A minibinder and its variants against the NECAB2 ABM domain

The target is the ABM domain of human N-terminal EF-hand calcium-binding protein 2 (NECAB2): QLVRQEMAVCPEQLSEFLDSLRQYLRGTTGVRNCFHITAVRLSDGFTFVIYEFWETEEAWKRHLQSPLCKAFRHVKVDTLSQPEALSRIL

The starting design is a 93-residue minibinder: DLLERVLAKLMITILAIEELIKEDGPEGISKNAKIIYKTAQKYYGKAKELEKLPKEERDKKLRRINRKFRKVFRENPEPQLEIFDEEDEKEEN

Predicted starting complex, target first:
């Protein structure tokens, strides 16, 4: 299960977002059912894309309820300029 | 399975760099991003060819690909690309 997340960050809150992003990436890398995770920062400096490769859709759905994912979601509410765009790529 | 994990890492690296290409064009991305992109594509092809080998031999060669690809990131740092895996974390120790 390949997941793409696109996030536009309010410039004033970039530092808070980056701290949370790095915590999310480190924590998600350690999850056994996550095969790999990568983030790219686009050239405007405030748009980020995350690619996550999960072993199964069920593993990804369980991850959505994890404390790690919930913590990142709370920071996204406070730091994003608009709702994130999420895509699943089979 | 090690094959699936190696292919996932290489695929996601390619896709992440393609995000930069969509924004800046293929000649607008950094020199280091170009090197990582070409190397990831090369290693993806090599890893796919290993699928047909017996598991023990296949996994030995896959571990070699992982080491070489990790070296590519180390030698060609790209600030716009954030990659974490257990092998990278082990190197910090």
């Amino acid at each position: 299960q390949l997941v793409r997340q696109e996030m536009a960050v309010c410039p004033e809150q970039l530092s808070e977002f980056l701290d949370s992003l790095r915590q999310y990436l480190r924590g998600t890398t350690g999850v056994r059912n996550c095969f790999h995770i990568t983030a790219v920062r686009l050239s405007d400096g405030f748009t980020f894309v995350i690619y996550e490769f999960w072993e199964t859709e069920e593993a990804w759905k369980r991850h959505l309820q994890s404390p790690l994912c919930k913590a990142f979601r709370h920071v996204k509410v406070d730091t994003l300029s608009q709702p994130e765009a999420l895509s699943r790529i089979l | 399975d090690l094959l699936e994990r190696v292919l996932a890492k290489l695929m996601i690296t390619i896709l992440a760099i393609e995000e930069l290409i969509k924004e800046d064009g293929p000649e607008g991305i950094s020199k280091n991003a170009k090197i990582i992109y070409k190397t990831a594509q090369k290693y993806y092809g090599k890893a796919k060819e290993l699928e047909k080998l017996p598991k023990e031999e296949r996994d030995k060669k896959l571990r070699r690909i992982n080491r070489k690809f990790r070296k590519v990131f180390r030698e060609n740092p790209e600030p716009q690309l954030e990659i974490f895996d257990e092998e990278d974390e082990k190197e910090e120790n």

The binder's first helix lies across the target's sheet, from F35 and F53 past Y51 to V40 and L42. A binder loop, residues 80 to 85, follows the target strand carrying A39 and R41 and reaches the target helix bearing R22, L25 and T29. All structures and effects on binding here are computed, not measured. Each variant is made from the best design so far and compared with it. Edited residues belong to the binder, and the residues they touch to the target.

The first variant makes R5K and E23M at opposite ends of the first helix. R5 rests on target F35 and hydrogen-bonds to the R32 backbone, while E23 touches L42. The pair leaves the predicted stability of the complex about unchanged, and the start stays. K5 keeps only F35, M23 spreads over L42, S43 and D44, and binder E82 loses its salt bridge to target R22. Gains and losses may cancel.

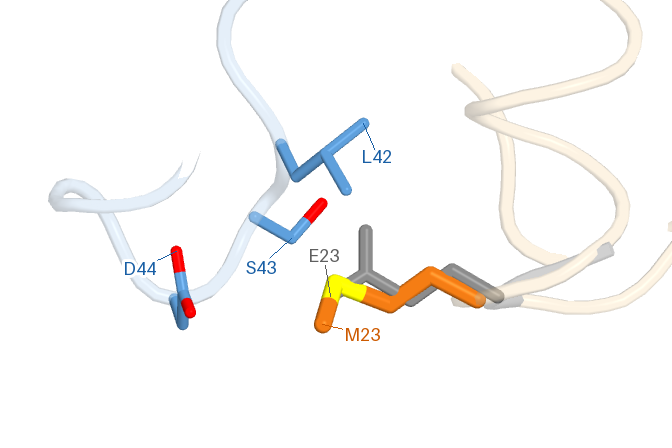
E23M beside target L42, S43 and D44, with the old side chain gray, the new one orange and target residues blue. Here and below, any dashes link polar atoms that lie close in one sampled model; the discussion ignores those that don't recur across predictions.

Next come E4K and E23R, replacing glutamates that touch target F35 and L42, respectively. The predicted verdict on binding is neutral, and neither is kept. K4 still meets F35. R23 forms a salt bridge with target E6 but also approaches target R4, so repulsion may offset attraction.

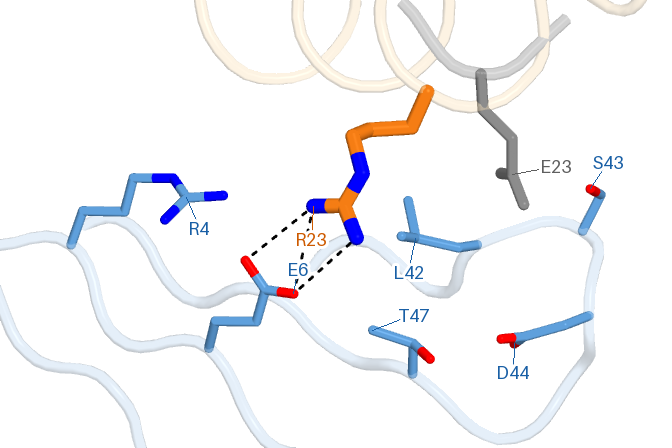
E23R with target R4, E6 and L42.

M11F changes a helix residue lying against target F53, and F84T a loop residue against L25 and T29. This variant is predicted to be an equivalent binder and is set aside. F11 touches target L2 instead, and the smaller T84 reaches only T29. A new salt bridge from binder E86 to target R26 may help compensate.

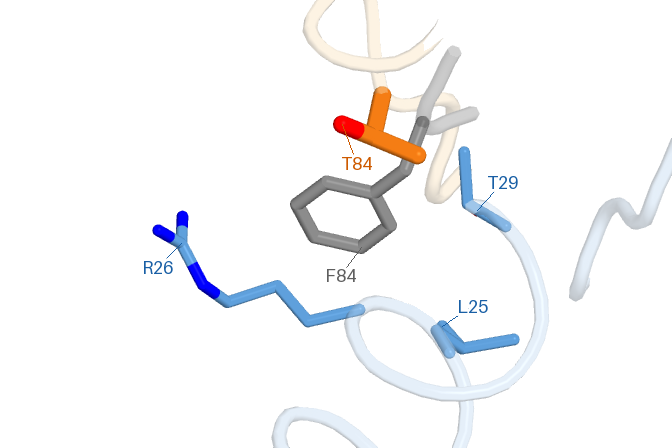
F84T with target L25, R26 and T29.

R5I replaces the arginine that contacts target R32 and F35, while D85N removes a loop charge beside H36. With both in place, the binder is expected to bind about the same, so neither carries forward. I5 retains F35 without the hydrogen bond, and N85 has no steady partner, suggesting that the lost contacts contribute little.

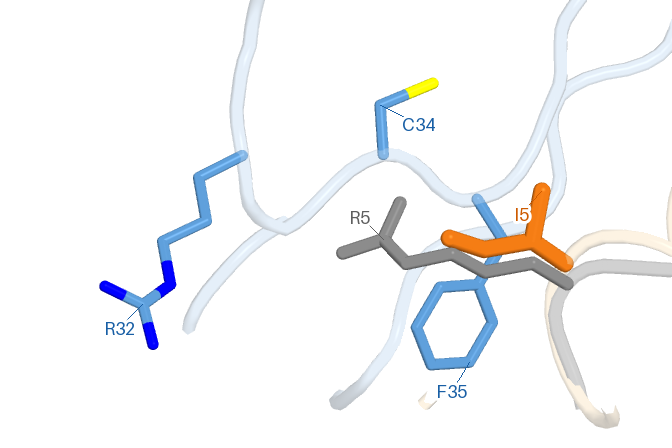
R5I with target R32, C34 and F35.

R5W changes the same arginine, and A8L enlarges a helix alanine facing target F53. Under these edits, predicted binding is far worse, and both are dropped. W5 touches F35 and F53, and L8 touches F53 and L90, but binder E4 and M11 lose their contacts with those rings. The added bulk probably displaces the helix, though neither edit is isolated.

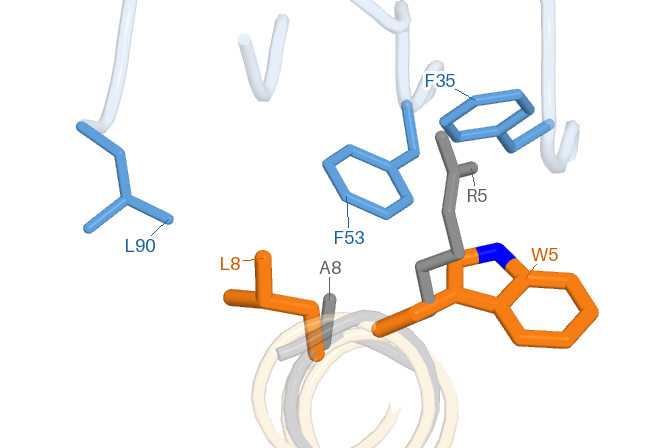
R5W and A8L with target F35, F53 and L90, the old binder overlaid on the new pose.

The next variant combines K31P, Q80L, I83T and F84D. K31, in the second helix, has no steady target contact. In the loop, Q80 hydrogen-bonds to target R41 and S43, I83 touches T38, and F84 touches L25 and T29. The variant roughly matches the start in predicted binding and is not kept. L80 now meets V40, T83 meets L25 and R26, and P31 and D84 lack steady partners. The loop seems to find another, comparable placement.

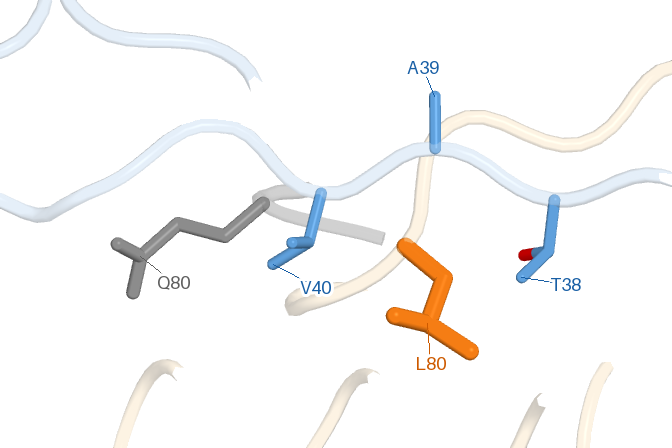
Q80L with target T38, A39 and V40, the old binder overlaid on the new pose.

E82W replaces a loop glutamate that forms a salt bridge with target R22 and pairs backbones with A39. It comes with E86P, where the fourth helix grazes T29. Together they slightly stabilize the modelled complex, giving a new best design so far. W82 keeps the backbone bond and lies against L18, L21, R22, L25 and A39, while P86 settles on T29. Covering this largely nonpolar patch plausibly outweighs the salt bridge, though either edit could contribute.

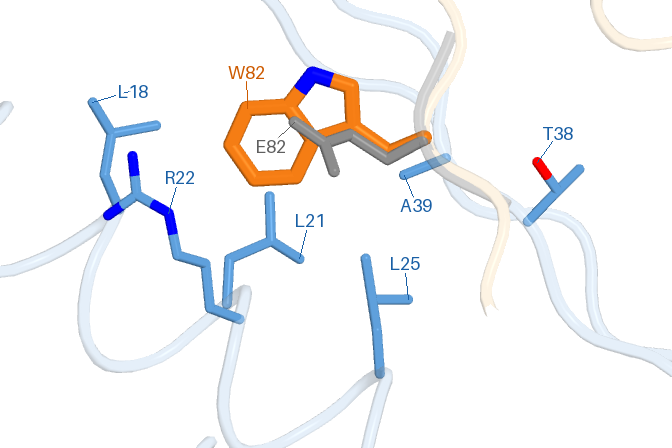
E82W with target L18, L21, R22, L25 and A39.

A8Y, K9Q, I12M and W82H follow. A8 touches target F35 and F53, K9 touches H36, I12 sits among L2, H36, Y51, E52 and F53, and W82 covers the patch just described. The predicted verdict is strongly unfavorable, and all are discarded. Y8 meets L2 and F53, Q9 and M12 keep similar partners, and H82 retains only the backbone bond. Crowding at position 8 and lost packing at 82 are both plausible causes.

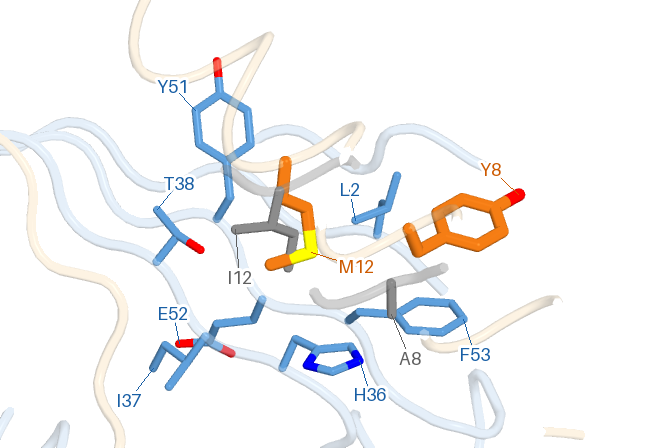
I12M and A8Y with target L2, H36, Y51 and F53.

R5K and E23R are now paired. R5 contacts target R32 and F35, while E23 touches L42 and S43 near the like-charged D44. The result is a binder predicted to be equivalent, so the best design so far stands. K5 loses the R32 hydrogen bond, and R23 again sits near target E6 and R4, whose opposite charges may balance.

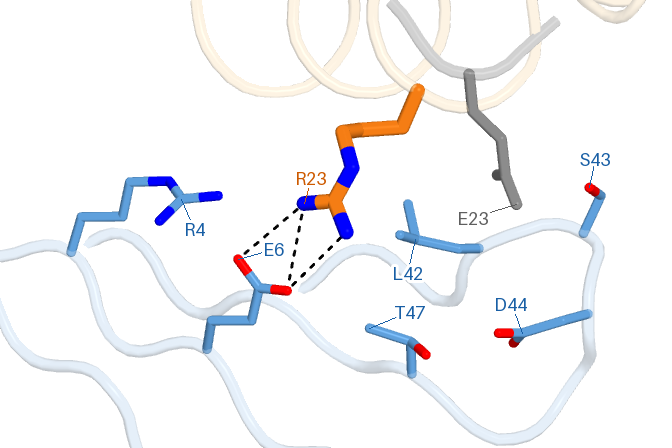
E23R with target R4, E6, L42 and D44.

D1S alters the binder's first residue, which has no steady target contact, and W82I shrinks the tryptophan spanning target L18, L21, R22, L25 and A39. With these in place, the binder is expected to bind better, and it becomes the best design so far. I82 keeps L25, A39 and the backbone bond, and binder R5 gains a hydrogen bond to the target C34 backbone. Since S1 also lacks a partner, the likelier cause is isoleucine, whose compact, branched side chain suits an extended backbone.

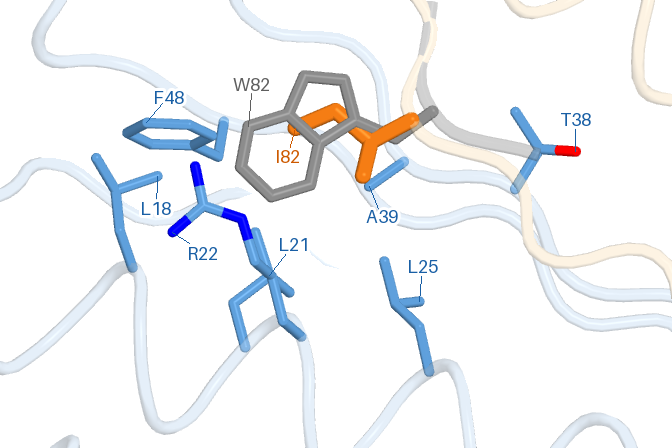
W82I with target L21, L25, A39 and F48.

I12G removes the side chain sitting among target L2, H36, Y51, E52 and F53, and R67K changes a third-helix residue without steady target contact. Predicted binding is essentially unaffected, and neither edit is kept. G12 only brushes T38 and F53, K67 has no partner, and binder A8 regains target F35. The contacts do not explain why losing so much packing costs so little.

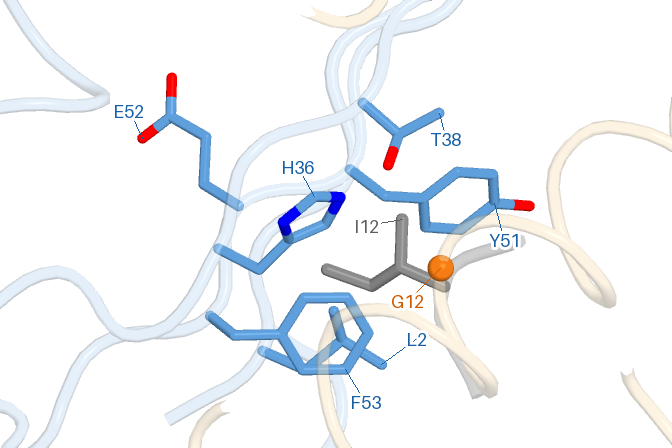
I12G with target L2, H36, Y51 and F53.

E4M, E56K, Q80L and I83T come together. E4 touches target F35, E56 in the third helix has no steady partner, Q80 hydrogen-bonds to R41 and S43, and I83 touches T38. This variant is predicted to slightly outbind the best design so far and replaces it. M4 spans F35 and F53, while K56 remains uninvolved. L80 rests against R41 and keeps their backbone pairing, and T83 hydrogen-bonds to T38 and the I37 backbone. Fuller cover of the rings and new bonds along the strand may both help, but their effects cannot be separated.

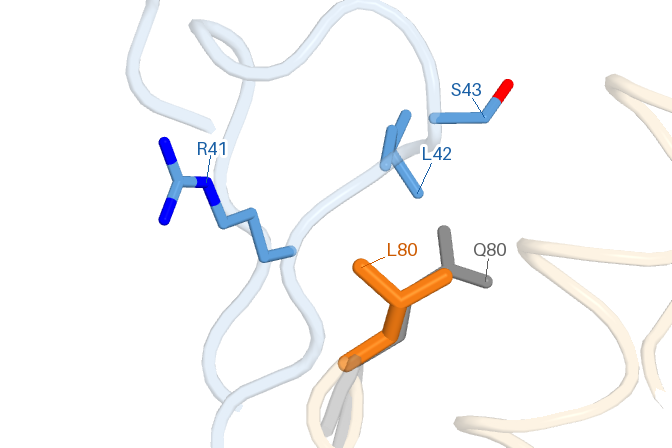
Q80L with target R41, L42 and S43.

A8Q, A16M, E19F and L20M all alter the first helix. A8 faces target F35 and F53, A16 touches V40, and L20 touches V40 and L42. E19 lies against V40, V49 and Y51, with a salt bridge to target R4 and a hydrogen bond to Y51. The edits greatly destabilize the modelled complex and are dropped. The binder cannot be placed reliably, so its new contacts are unknown. Enlarging two close-fitting alanines and removing the polar bonds of E19 could each contribute.

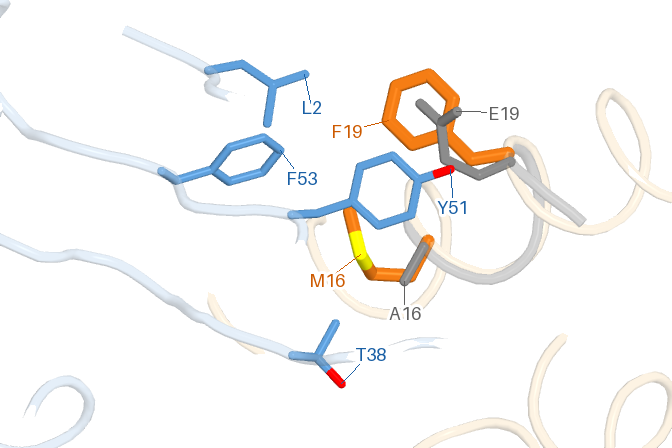
E19F and A16M with target L2, T38, Y51 and F53, the old binder overlaid on the new pose.

In the loop, L80F replaces the leucine paired with target R41, and T83L the threonine bonded to I37 and T38. The computed verdict is neutral, and neither is retained. F80 adds contact with L42, while L83 touches T38 without the hydrogen bonds. Extra packing may make up for them, or they may matter little.

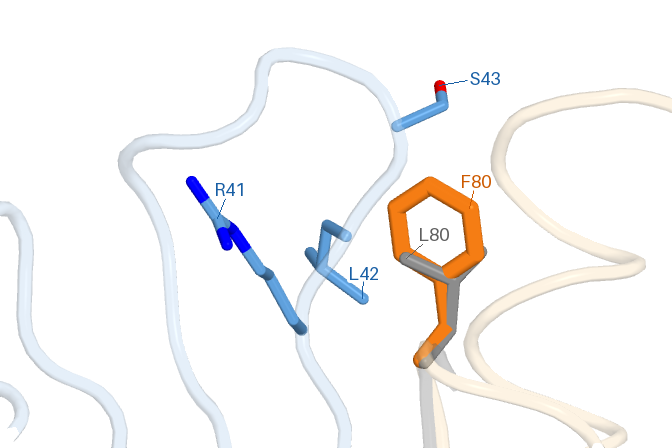
L80F with target R41, L42 and S43.

Another variant carries E23R, R63E, T83H and F84Y. E23 is near target D44, R63 in the third helix has no steady partner, T83 bonds to I37 and T38, and F84 lies along R22, L25, R26 and T29. It is predicted to be an equivalent binder and is set aside. R23 forms a salt bridge with D44, E63 stays uninvolved, H83 only touches T38, and Y84 keeps the same neighbors. The new bridge may be offset by the lost hydrogen bonds and a lost bridge between binder E89 and target R26.

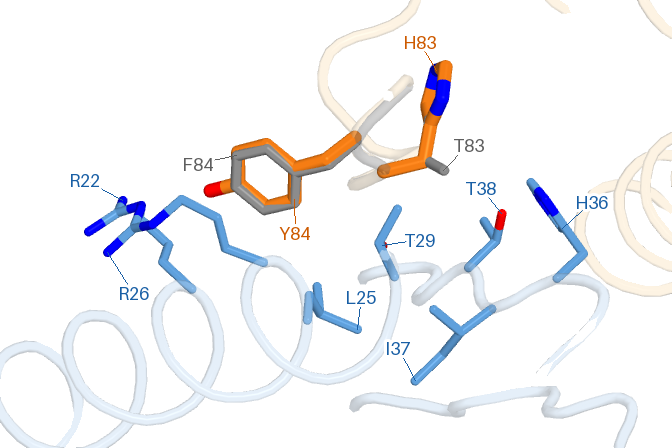
F84Y and T83H with target R22, L25, R26, T29, I37 and T38.

L80D and F84Y change the leucine against target R41 and that same phenylalanine on the target helix. The binder is expected to bind about the same, and the best design so far stands. D80 preserves the contact and backbone pairing with R41, and Y84 keeps L25, R26 and T29. Position 80 seems tolerant, perhaps because backbone pairing needs no particular side chain.

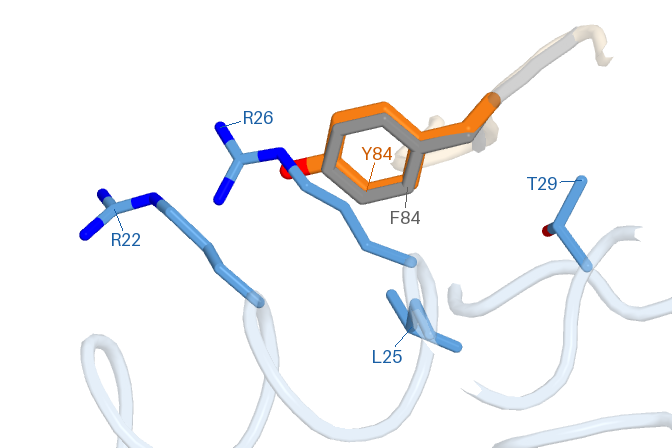
F84Y with target R22, L25, R26 and T29.

The best design overall carries D1S, E4M, E56K, Q80L, E82I, I83T and E86P. It is predicted to bind far better than the start, with a confidently modelled interface. Its sequence is: SLLMRVLAKLMITILAIEELIKEDGPEGISKNAKIIYKTAQKYYGKAKELEKLPKKERDKKLRRINRKFRKVFRENPEPLLITFDPEDEKEEN

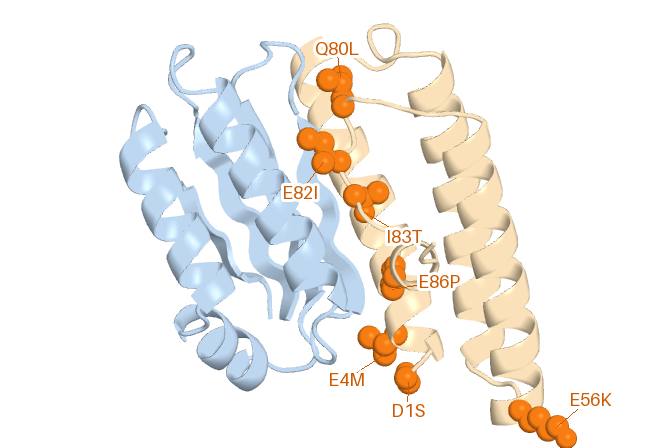
The final complex, with the target pale blue, the binder pale orange and side chains that differ from the start as orange spheres.

The predictions favor a helix lying close against the target's sheet and a loop pairing backbones with target A39 and R41. On the helix, they favor alanine at 8, against target F35 and F53, with methionine at 4 a suitable neighbor. Larger residues at 8 are best avoided: every large predicted loss includes one, although always with other edits. Binder A16, E19 and L20 are worth keeping as a group, providing nonpolar contact around target V40 and polar bonds to target R4 and Y51.

In the loop, the predictions favor a hydrophobic residue at 82, isoleucine over tryptophan, facing target L25, A39 and F48. Threonine at 83, an aromatic ring at 84 and proline at 86 fit their surroundings, though none is shown to be essential. Binder positions 12, 23 and 80 tolerate very different side chains, and adding a salt bridge from 23 brings no clear predicted gain.